# A nanobody against a bacterial HNH endonuclease

The target is a bacterial HNH endonuclease, or possibly one domain of it: MSCYSEDQIVLVVLEIIKDQPGIRTSELIDEARRIMKPSGEDLEILDNRNDDKFSQKVRNIKSHDTIESLVRTEGERNRRWYLK

The starting nanobody, numbered sequentially along its chain: QVQLVESGGGLVQPGGSLRLSCAASGSFFILSNMGWYRQAPGKQRELVAHINPFGRTTYADSVKGRFTISRDNAKNTVYLQMNSLKPEDTAVYYCNERTPRGLPGGGRLGDYYDSWGQGTQVTVSS

Predicted starting complex, target first:
């Protein structure tokens, strides 16, 4: 059963951005899901959406200190992610 | 502590096939860069095949079309399928893993662990 920590997700995201600079948020979530293959609690569907805890954990890393330090994003919706 | 255990080597006739396995433990395997290297007596170790965390592969020219590297992240294992084996493929085959050490600091990406297995002998002989 997976319950990935925020730090594990940050590591994965940094490696994805390194491999695919300019990846959009939606594609980043898809790639992280593909390699992490979350299960159990991470697949719980959020009440008012067809969205799950894993997707929300990935989106929430934008406030993580390491991400703020090393990553910039561009655009207004479905932003592109780059290493600084 | 990262540990890598190779298996699947042995003696095979030319034209035969072998499948090597490398089981990893002690690492965050889903972010690993995995490689197979080989070393024949009197020669330098050379890259045979590499697979990154996202499934991108590269091969030495001498094995393209005959060897296939693959990974199974659920089993923390990388494989080398070796087909159409030739006597010149005779070597000790080593598994290599490079994996991030942890979160980076100081506004820079962090270092990687670099680990090697003990090797498995492949002999292709009539």
């Amino acid at each position: 059963m997976s319950c990935y920590s925020e730090d594990q997700i940050v590591l994965v995201v940094l490696e994805i951005i390194k491999d695919q600079p300019g990846i959009r948020t939606s594609e980043l979530i898809d790639e992280a899901r593909r390699i992490m293959k979350p299960s159990g609690e991470d697949l719980e569907i959020l009440d008012n959406r067809n969205d799950d805890k894993f997707s929300q954990k990935v989106r929430n890393i934008k406030s993580h200190d390491t991400i703020e330090s090393l990553v910039r994003t561009e655009g207004e919706r479905n932003r592109r992610w780059y290493l600084k | 502590q990262v540990q890598l255990v190779e298996s699947g080597g042995g003696l095979v006739q030319p034209g035969g096939s072998l499948r090597l396995s490398c089981a990893a433990s002690g690492s965050f395997f889903i972010l690993s860069n995995m490689g197979w290297y080989r070393q024949a007596p009197g020669k330098q170790r050379e890259l045979v095949a590499h697979i990154n965390p996202f499934g991108r592969t590269t091969y030495a020219d001498s094995v393209k079309g005959r060897f296939t590297i693959s990974r199974d992240n659920a089993k923390n294992t990388v494989y080398l399928q070796m087909n159409s084996l030739k006597p010149e493929d005779t070597a000790v085959y080593y598994c290599n893993e490079r994996t991030p050490r942890g979160l980076p600091g100081g506004g820079r990406l962090g270092d990687y662990y670099d680990s090697w297995g003990q090797g498995t002998q492949v002999t292709v002989s009539s």

Nothing here has been tested at the bench, and all structures and effects on binding are a model's predictions.

## Phe28→Leu, Leu109→Phe and Tyr112→Phe

Together, these changes are predicted to diminish binding sharply, and the variant cannot be placed reliably on the target. In the starting design, Phe28 of CDR1 rests against target Gln8 and Val12. In CDR3, Leu109 meets target Leu14, while Tyr112 hydrogen-bonds to target Glu15 and Lys18. Phenylalanine lacks tyrosine's hydroxyl, which may account for part of the loss.

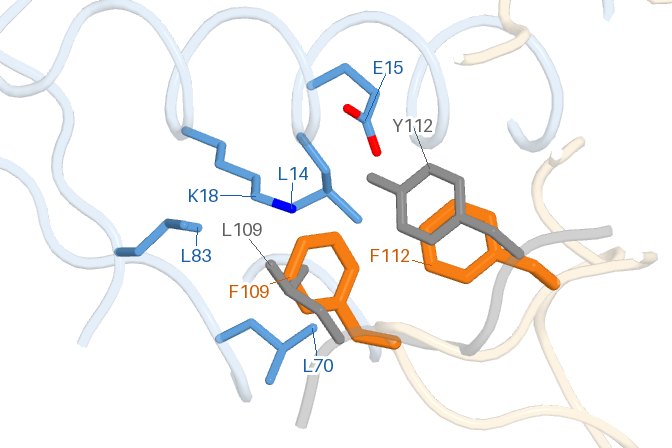
Leu109→Phe and Tyr112→Phe near target Leu14, Glu15 and Lys18, with old side chains gray, new ones orange and target residues blue. These views use one predicted model apiece and draw its polar contacts as dashes; the text goes by what most predictions agree on, which may be fewer bonds.

## Pro100→Phe, Leu103→Tyr and Gly107→Ser

This CDR3 variant ranks far worse than the starting design, and its binding mode is uncertain. In the baseline, Pro100 lies against target Glu15, Leu103 nestles among target Asp7, Val10 and Leu11, and Gly107 grazes target Ser69 and Leu70. Two aromatic rings may be too bulky so close to the target's helix.

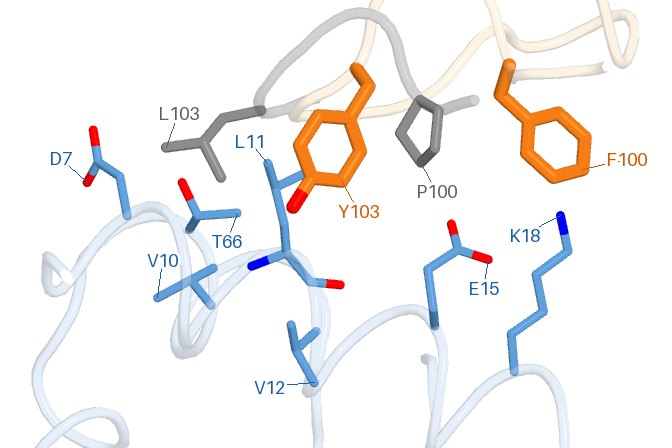
Leu103→Tyr and Pro100→Phe, laid onto the baseline pose, near target Val10, Leu11 and Glu15.

## Asn33→Asp, Pro53→Leu and Phe54→Val

These three changes are expected to enhance affinity, and the variant becomes the baseline. In CDR2, Pro53 only brushes target Ile35, whereas leucine reaches Val12, Glu15 and Ile35. Val54 gives up phenylalanine's contact with target Glu31, keeps Glu15, Ile16, Asp19 and Ile35, and adds a backbone hydrogen bond to Arg34. Position 33 in CDR1 has no lasting contact before or after.

Elsewhere, binder Ile30 gains target Tyr4, and framework Asn73 hydrogen-bonds to the backbone of target Ile35. Binder Phe28 and Leu31 both leave target Val12, and Leu31 also leaves Glu15. Moving bulk from position 54 to 53 plausibly seats CDR2 better against the target's helices.

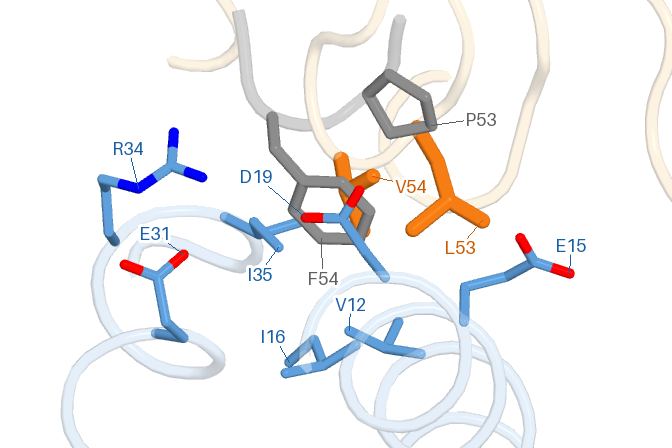
Phe54→Val and Pro53→Leu among target Val12, Glu15, Ile16, Asp19, Arg34 and Ile35.

## Arg56→Leu and Gly102→Leu

With these two leucines, the nanobody is much less likely to bind, by the model, and no dependable pose emerges. Arg56 in CDR2 forms a salt bridge with target Asp19 that leucine cannot make. Gly102 in CDR3 only skims target Leu11, and a side chain there might crowd the loop.

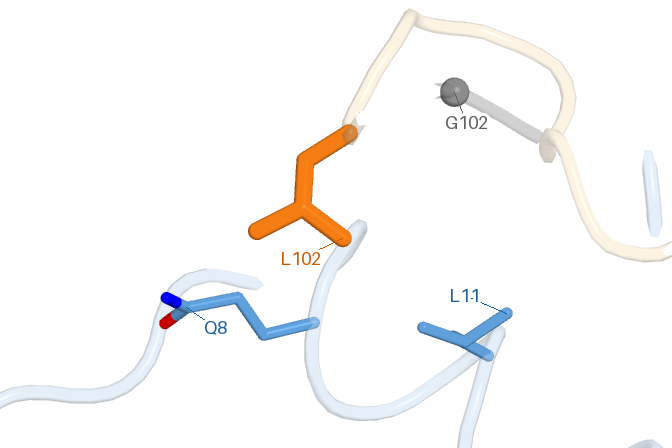
Gly102→Leu beside target Gln8 and Leu11.

## Leu103→Met and Pro104→Ala

This pair of CDR3 changes ranks worse than the baseline. Met103 keeps leucine's contacts with target Asp7, Leu11 and Thr66 but misses Val10. Ala104 loses proline's hold on target Leu14 and Leu70. Binder Pro100 moves closer to target Leu11, which apparently does not make up for the lost nonpolar contact.

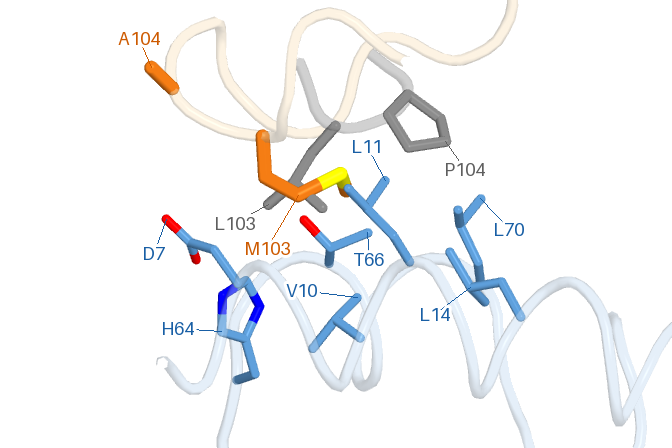
Leu103→Met and Pro104→Ala facing target Val10, Leu11, Leu14, Thr66 and Leu70.

## Leu53→Tyr and Pro100→Tyr

The two tyrosines are expected to reduce affinity greatly, leaving the pose in doubt. Baseline Leu53 fits among target Val12, Glu15 and Ile35, where a rigid ring may lack room. Pro100 has little contact, just grazing target Leu11, but replacing it could alter the shape of CDR3.

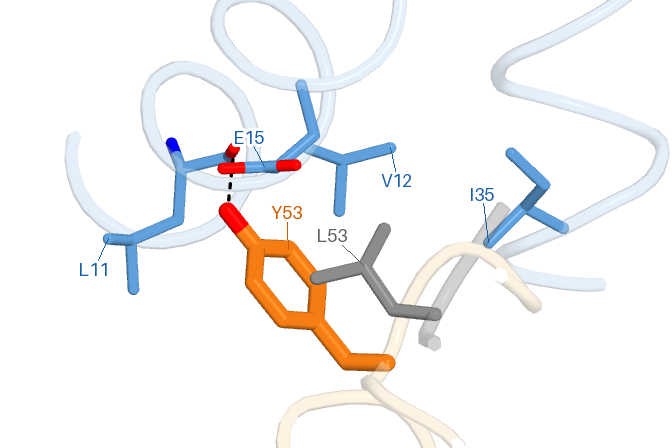
Leu53→Tyr near target Leu11, Val12, Glu15 and Ile35.

## Asn52→His and Arg56→Asn

Binding is predicted to diminish with these CDR2 changes. Neither residue at position 52 engages the target consistently. Asn56 still hydrogen-bonds to target Asp19, but the salt bridge is gone, and binder Leu53 loses target Val12. A neutral amide seems a weaker partner for this carboxylate than charged arginine.

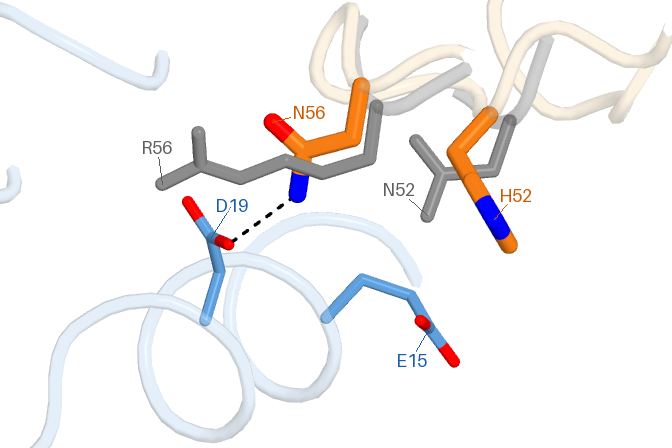
Arg56→Asn and Asn52→His near target Glu15 and Asp19.

## Val54→Ala, Gly102→Asp and Pro104→Glu

The variant ranks far below the baseline and has no credible docked arrangement. Alanine offers less surface than Val54 to target Ile16 and Ile35. In the baseline pose, the new acids would sit near target Leu11, Leu14 and Leu70, nonpolar residues that offer a charge little compensation for leaving water.

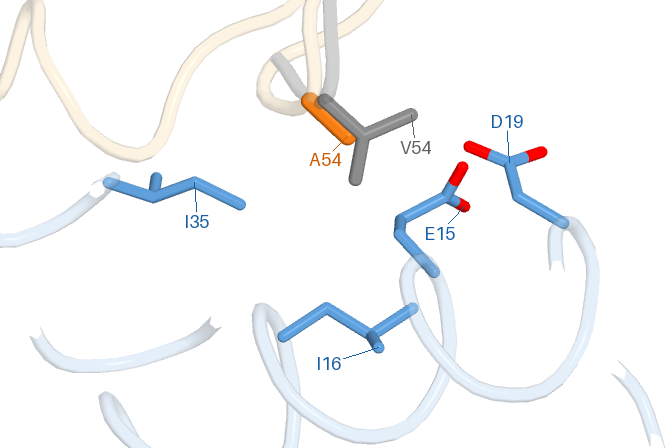
Val54→Ala beside target Glu15, Ile16, Asp19 and Ile35.

## Leu53→Pro and Val54→Phe

Restoring the original CDR2 pair, with Asp33 retained, is predicted to diminish binding greatly. The pose shifts, Pro53 loses leucine's contacts, and Phe54 keeps valine's neighbors but not the backbone bond to target Arg34. Binder Phe28 and Leu31 recover their old contacts, while Ile30 leaves target Tyr4 and Asn73 releases target Ile35. This reversal suggests that the earlier gain depends on Leu53 and Val54 as a pair and that Asp33 alone does not supply it.

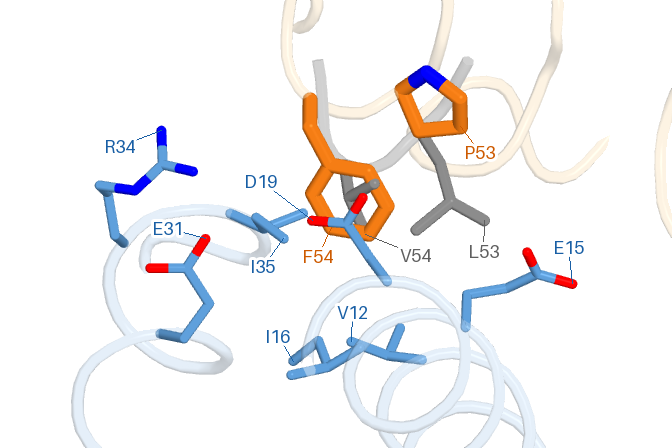
Val54→Phe and Leu53→Pro among target Val12, Glu15, Ile16, Arg34 and Ile35.

## Leu31→Met and Arg56→Gly

By the model, this variant is far less likely to bind. In CDR1, Met31 extends leucine's contact with target Leu11 to Gln8 and Val12. Gly56, however, leaves target Asp19 without its salt bridge, and binder Val54 loses its backbone bond to target Arg34. The weakened CDR2 probably outweighs the broader CDR1 contact.

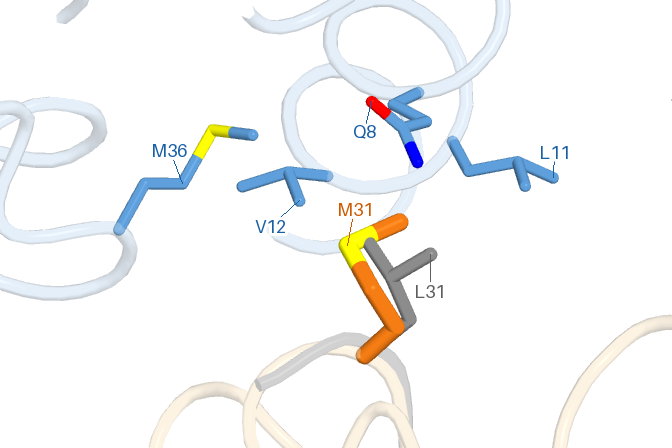
Leu31→Met near target Gln8, Leu11, Val12 and Met36.

## Phe28→Ile, Gly102→Ser and Pro104→Tyr

Affinity is expected to be reduced by this combination. Positions 28 and 102 stay in glancing contact with target Gln8 and Leu11, respectively. Tyr104 fails to replace proline against target Leu14 and Leu70, and neighboring Leu103 loses target Asp7 and Val10. Proline's constrained backbone may help hold this stretch of CDR3 in place.

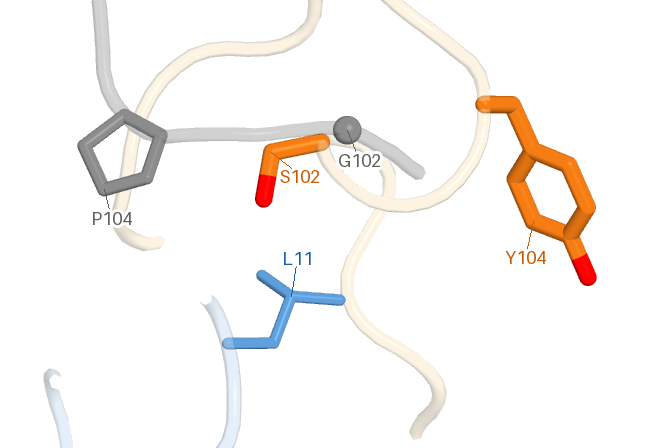
Pro104→Tyr and Gly102→Ser near target Leu11, with the old binder laid onto the new pose.

## Leu53→Tyr, Arg56→Phe and Leu103→Ile

These changes rank much worse than the baseline, with no trustworthy pose. Tyrosine again enlarges position 53 beside target Val12 and Ile35, and Phe56 cannot form a salt bridge with target Asp19. Ile103 branches closer to the backbone than leucine and may fit target Val10 and Leu11 differently. Their separate effects cannot be distinguished.

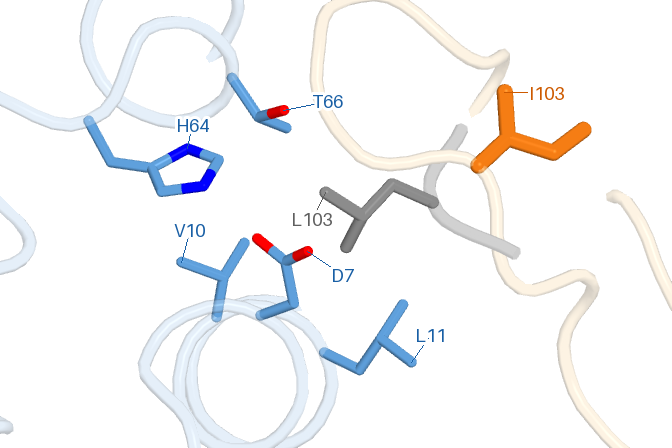
Leu103→Ile near target Asp7, Val10, Leu11 and Thr66.

## Val54→Asn, Arg56→His and Leu103→Asp

A steep drop in affinity is expected for this variant, whose placement is unresolved. Polar groups replace the side chains that cover target Ile16 and Ile35 at position 54, and Val10 and Leu11 at position 103. Histidine, short and mostly neutral, is also a doubtful substitute for arginine opposite target Asp19.

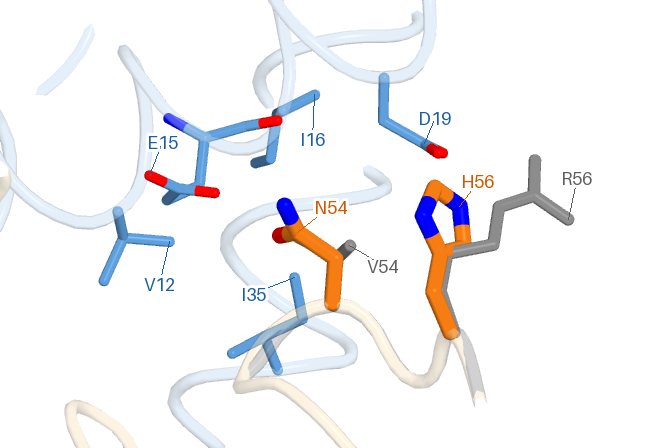
Val54→Asn and Arg56→His, laid onto the baseline pose, near target Ile16, Asp19 and Ile35.

## Ile30→Arg and Val54→Phe

The model finds no convincing pose for this pair and makes binding much less likely. Ile30 in CDR1 leans on target Tyr4 and Met36, a largely nonpolar patch that may suit a charge poorly. Phenylalanine, tolerated at position 54 alongside Pro53, could be crowded alongside Leu53.

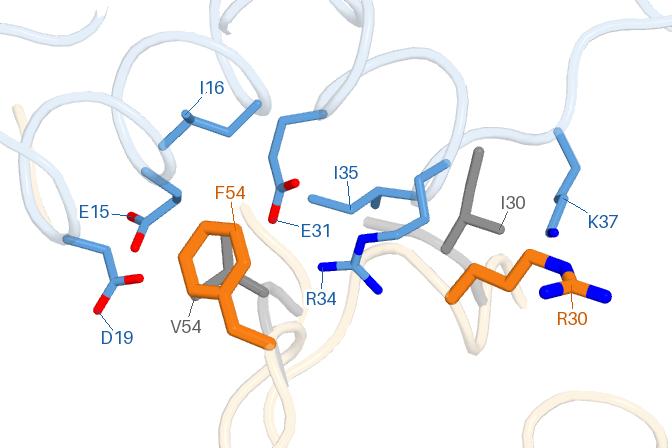
Ile30→Arg and Val54→Phe near target Ile16, Arg34, Ile35 and Lys37.

## Pro100→His, Gly102→Pro and Leu103→Asn

This CDR3 variant ranks worse, and its pose shifts. His100 presses more firmly on target Leu11 than proline does, and Pro102 gains target Asp7 and Gln8. Yet Asn103 loses all of leucine's contacts, and binder Pro104 slips off target Leu14. The new contacts appear to be worth less than those of the leucine–proline pair.

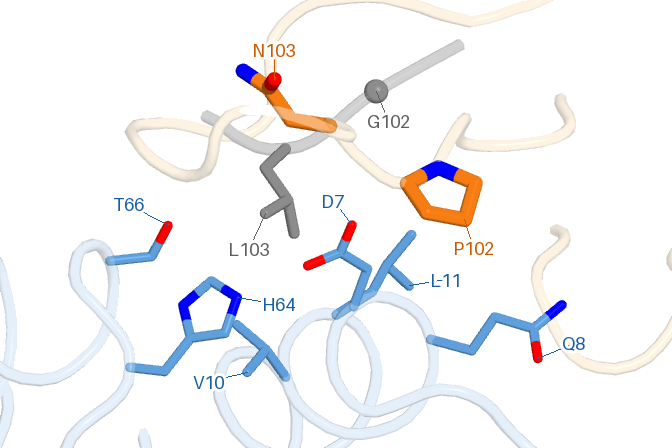
Leu103→Asn and Gly102→Pro near target Asp7, Gln8, Val10 and Leu11.

## Phe28→Asn and Leu31→Val

These CDR1 changes are predicted to boost binding, and the variant becomes the baseline. Where Phe28 only brushes target Gln8, Asn28 hydrogen-bonds to it. Val31 keeps target Leu11 and adds Gln8, while binder Ile30 gains target Ile35. Smaller side chains may let the loop settle closer, with one amide pairing with another, though neither change is tried alone.

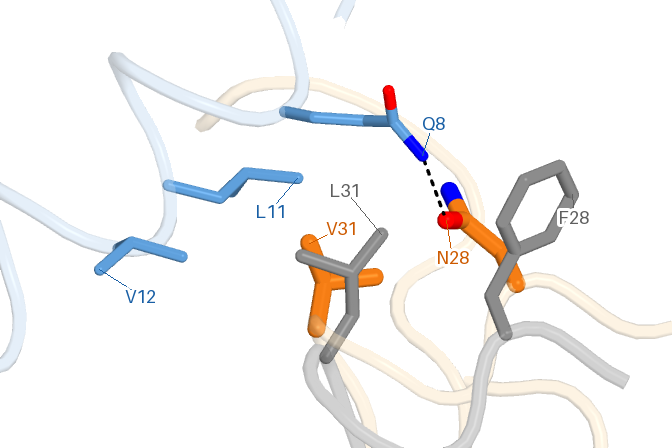
Leu31→Val and Phe28→Asn beside target Gln8, Leu11 and Val12.

## Ile30→Arg and Leu53→Ile

Against the new baseline, this variant ranks far worse. Ile53 keeps leucine's contacts with target Val12 and Glu15. Arg30 retains target Met36, reaches Lys37 and hydrogen-bonds to the Ile35 backbone, but gives up nonpolar contact with Tyr4 and Ile35. Binder Asn28 loses its bond to target Gln8, and Val31 leaves Gln8 and Leu11, although binder Leu109 gains target Thr66. Arginine may be pulling CDR1 out of position.

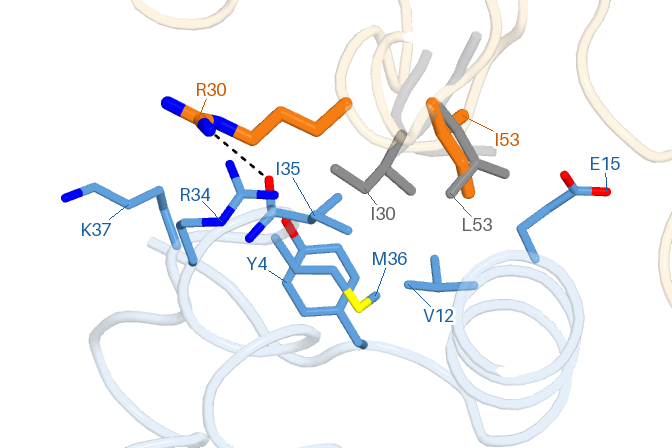
Ile30→Arg and Leu53→Ile near target Tyr4, Val12, Glu15, Ile35, Met36 and Lys37.

## The final design

The best design carries Phe28→Asn, Leu31→Val, Asn33→Asp, Pro53→Leu and Phe54→Val. It ranks far better than the start, and its interface is predicted with confidence.

Its sequence is: QVQLVESGGGLVQPGGSLRLSCAASGSNFIVSDMGWYRQAPGKQRELVAHINLVGRTTYADSVKGRFTISRDNAKNTVYLQMNSLKPEDTAVYYCNERTPRGLPGGGRLGDYYDSWGQGTQVTVSS

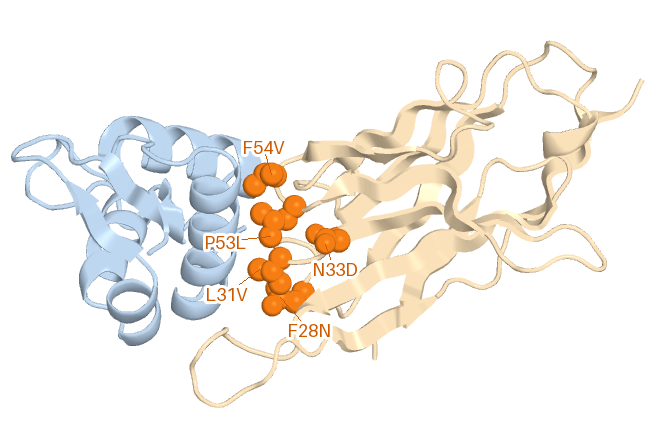
The final complex, with the target pale blue, the binder pale orange and side chains that differ from the start shown as orange spheres.

## What the target wants from a binder

The predictions favor modest aliphatic side chains against the target's helices, with polar partners at the edges. Because the changes come in groups, each preference is an inference.

In CDR1, they favor a small hydrogen-bonding residue, Asn28, for target Gln8, with nonpolar Ile30 against target Tyr4, Ile35 and Met36, and compact Val31 against target Gln8 and Leu11.

In CDR2, they favor Leu53 against target Val12 and Glu15, paired with Val54 against target Ile16 and Ile35. This arrangement comes with backbone hydrogen bonds from Val54 to target Arg34 and from framework Asn73 to target Ile35. Position 56 appears to need arginine's reach and charge for target Asp19.

In CDR3, they favor Leu103 over target Val10 and Leu11, and Pro104 over target Leu14, Thr66 and Leu70.

The predictions argue against aromatic rings at binder positions 53, 100, 103 and 104, arginine at 30, polar side chains at 54 and 103, and the loss of Arg56. Extra contacts elsewhere do not compensate in variants that give up these anchors.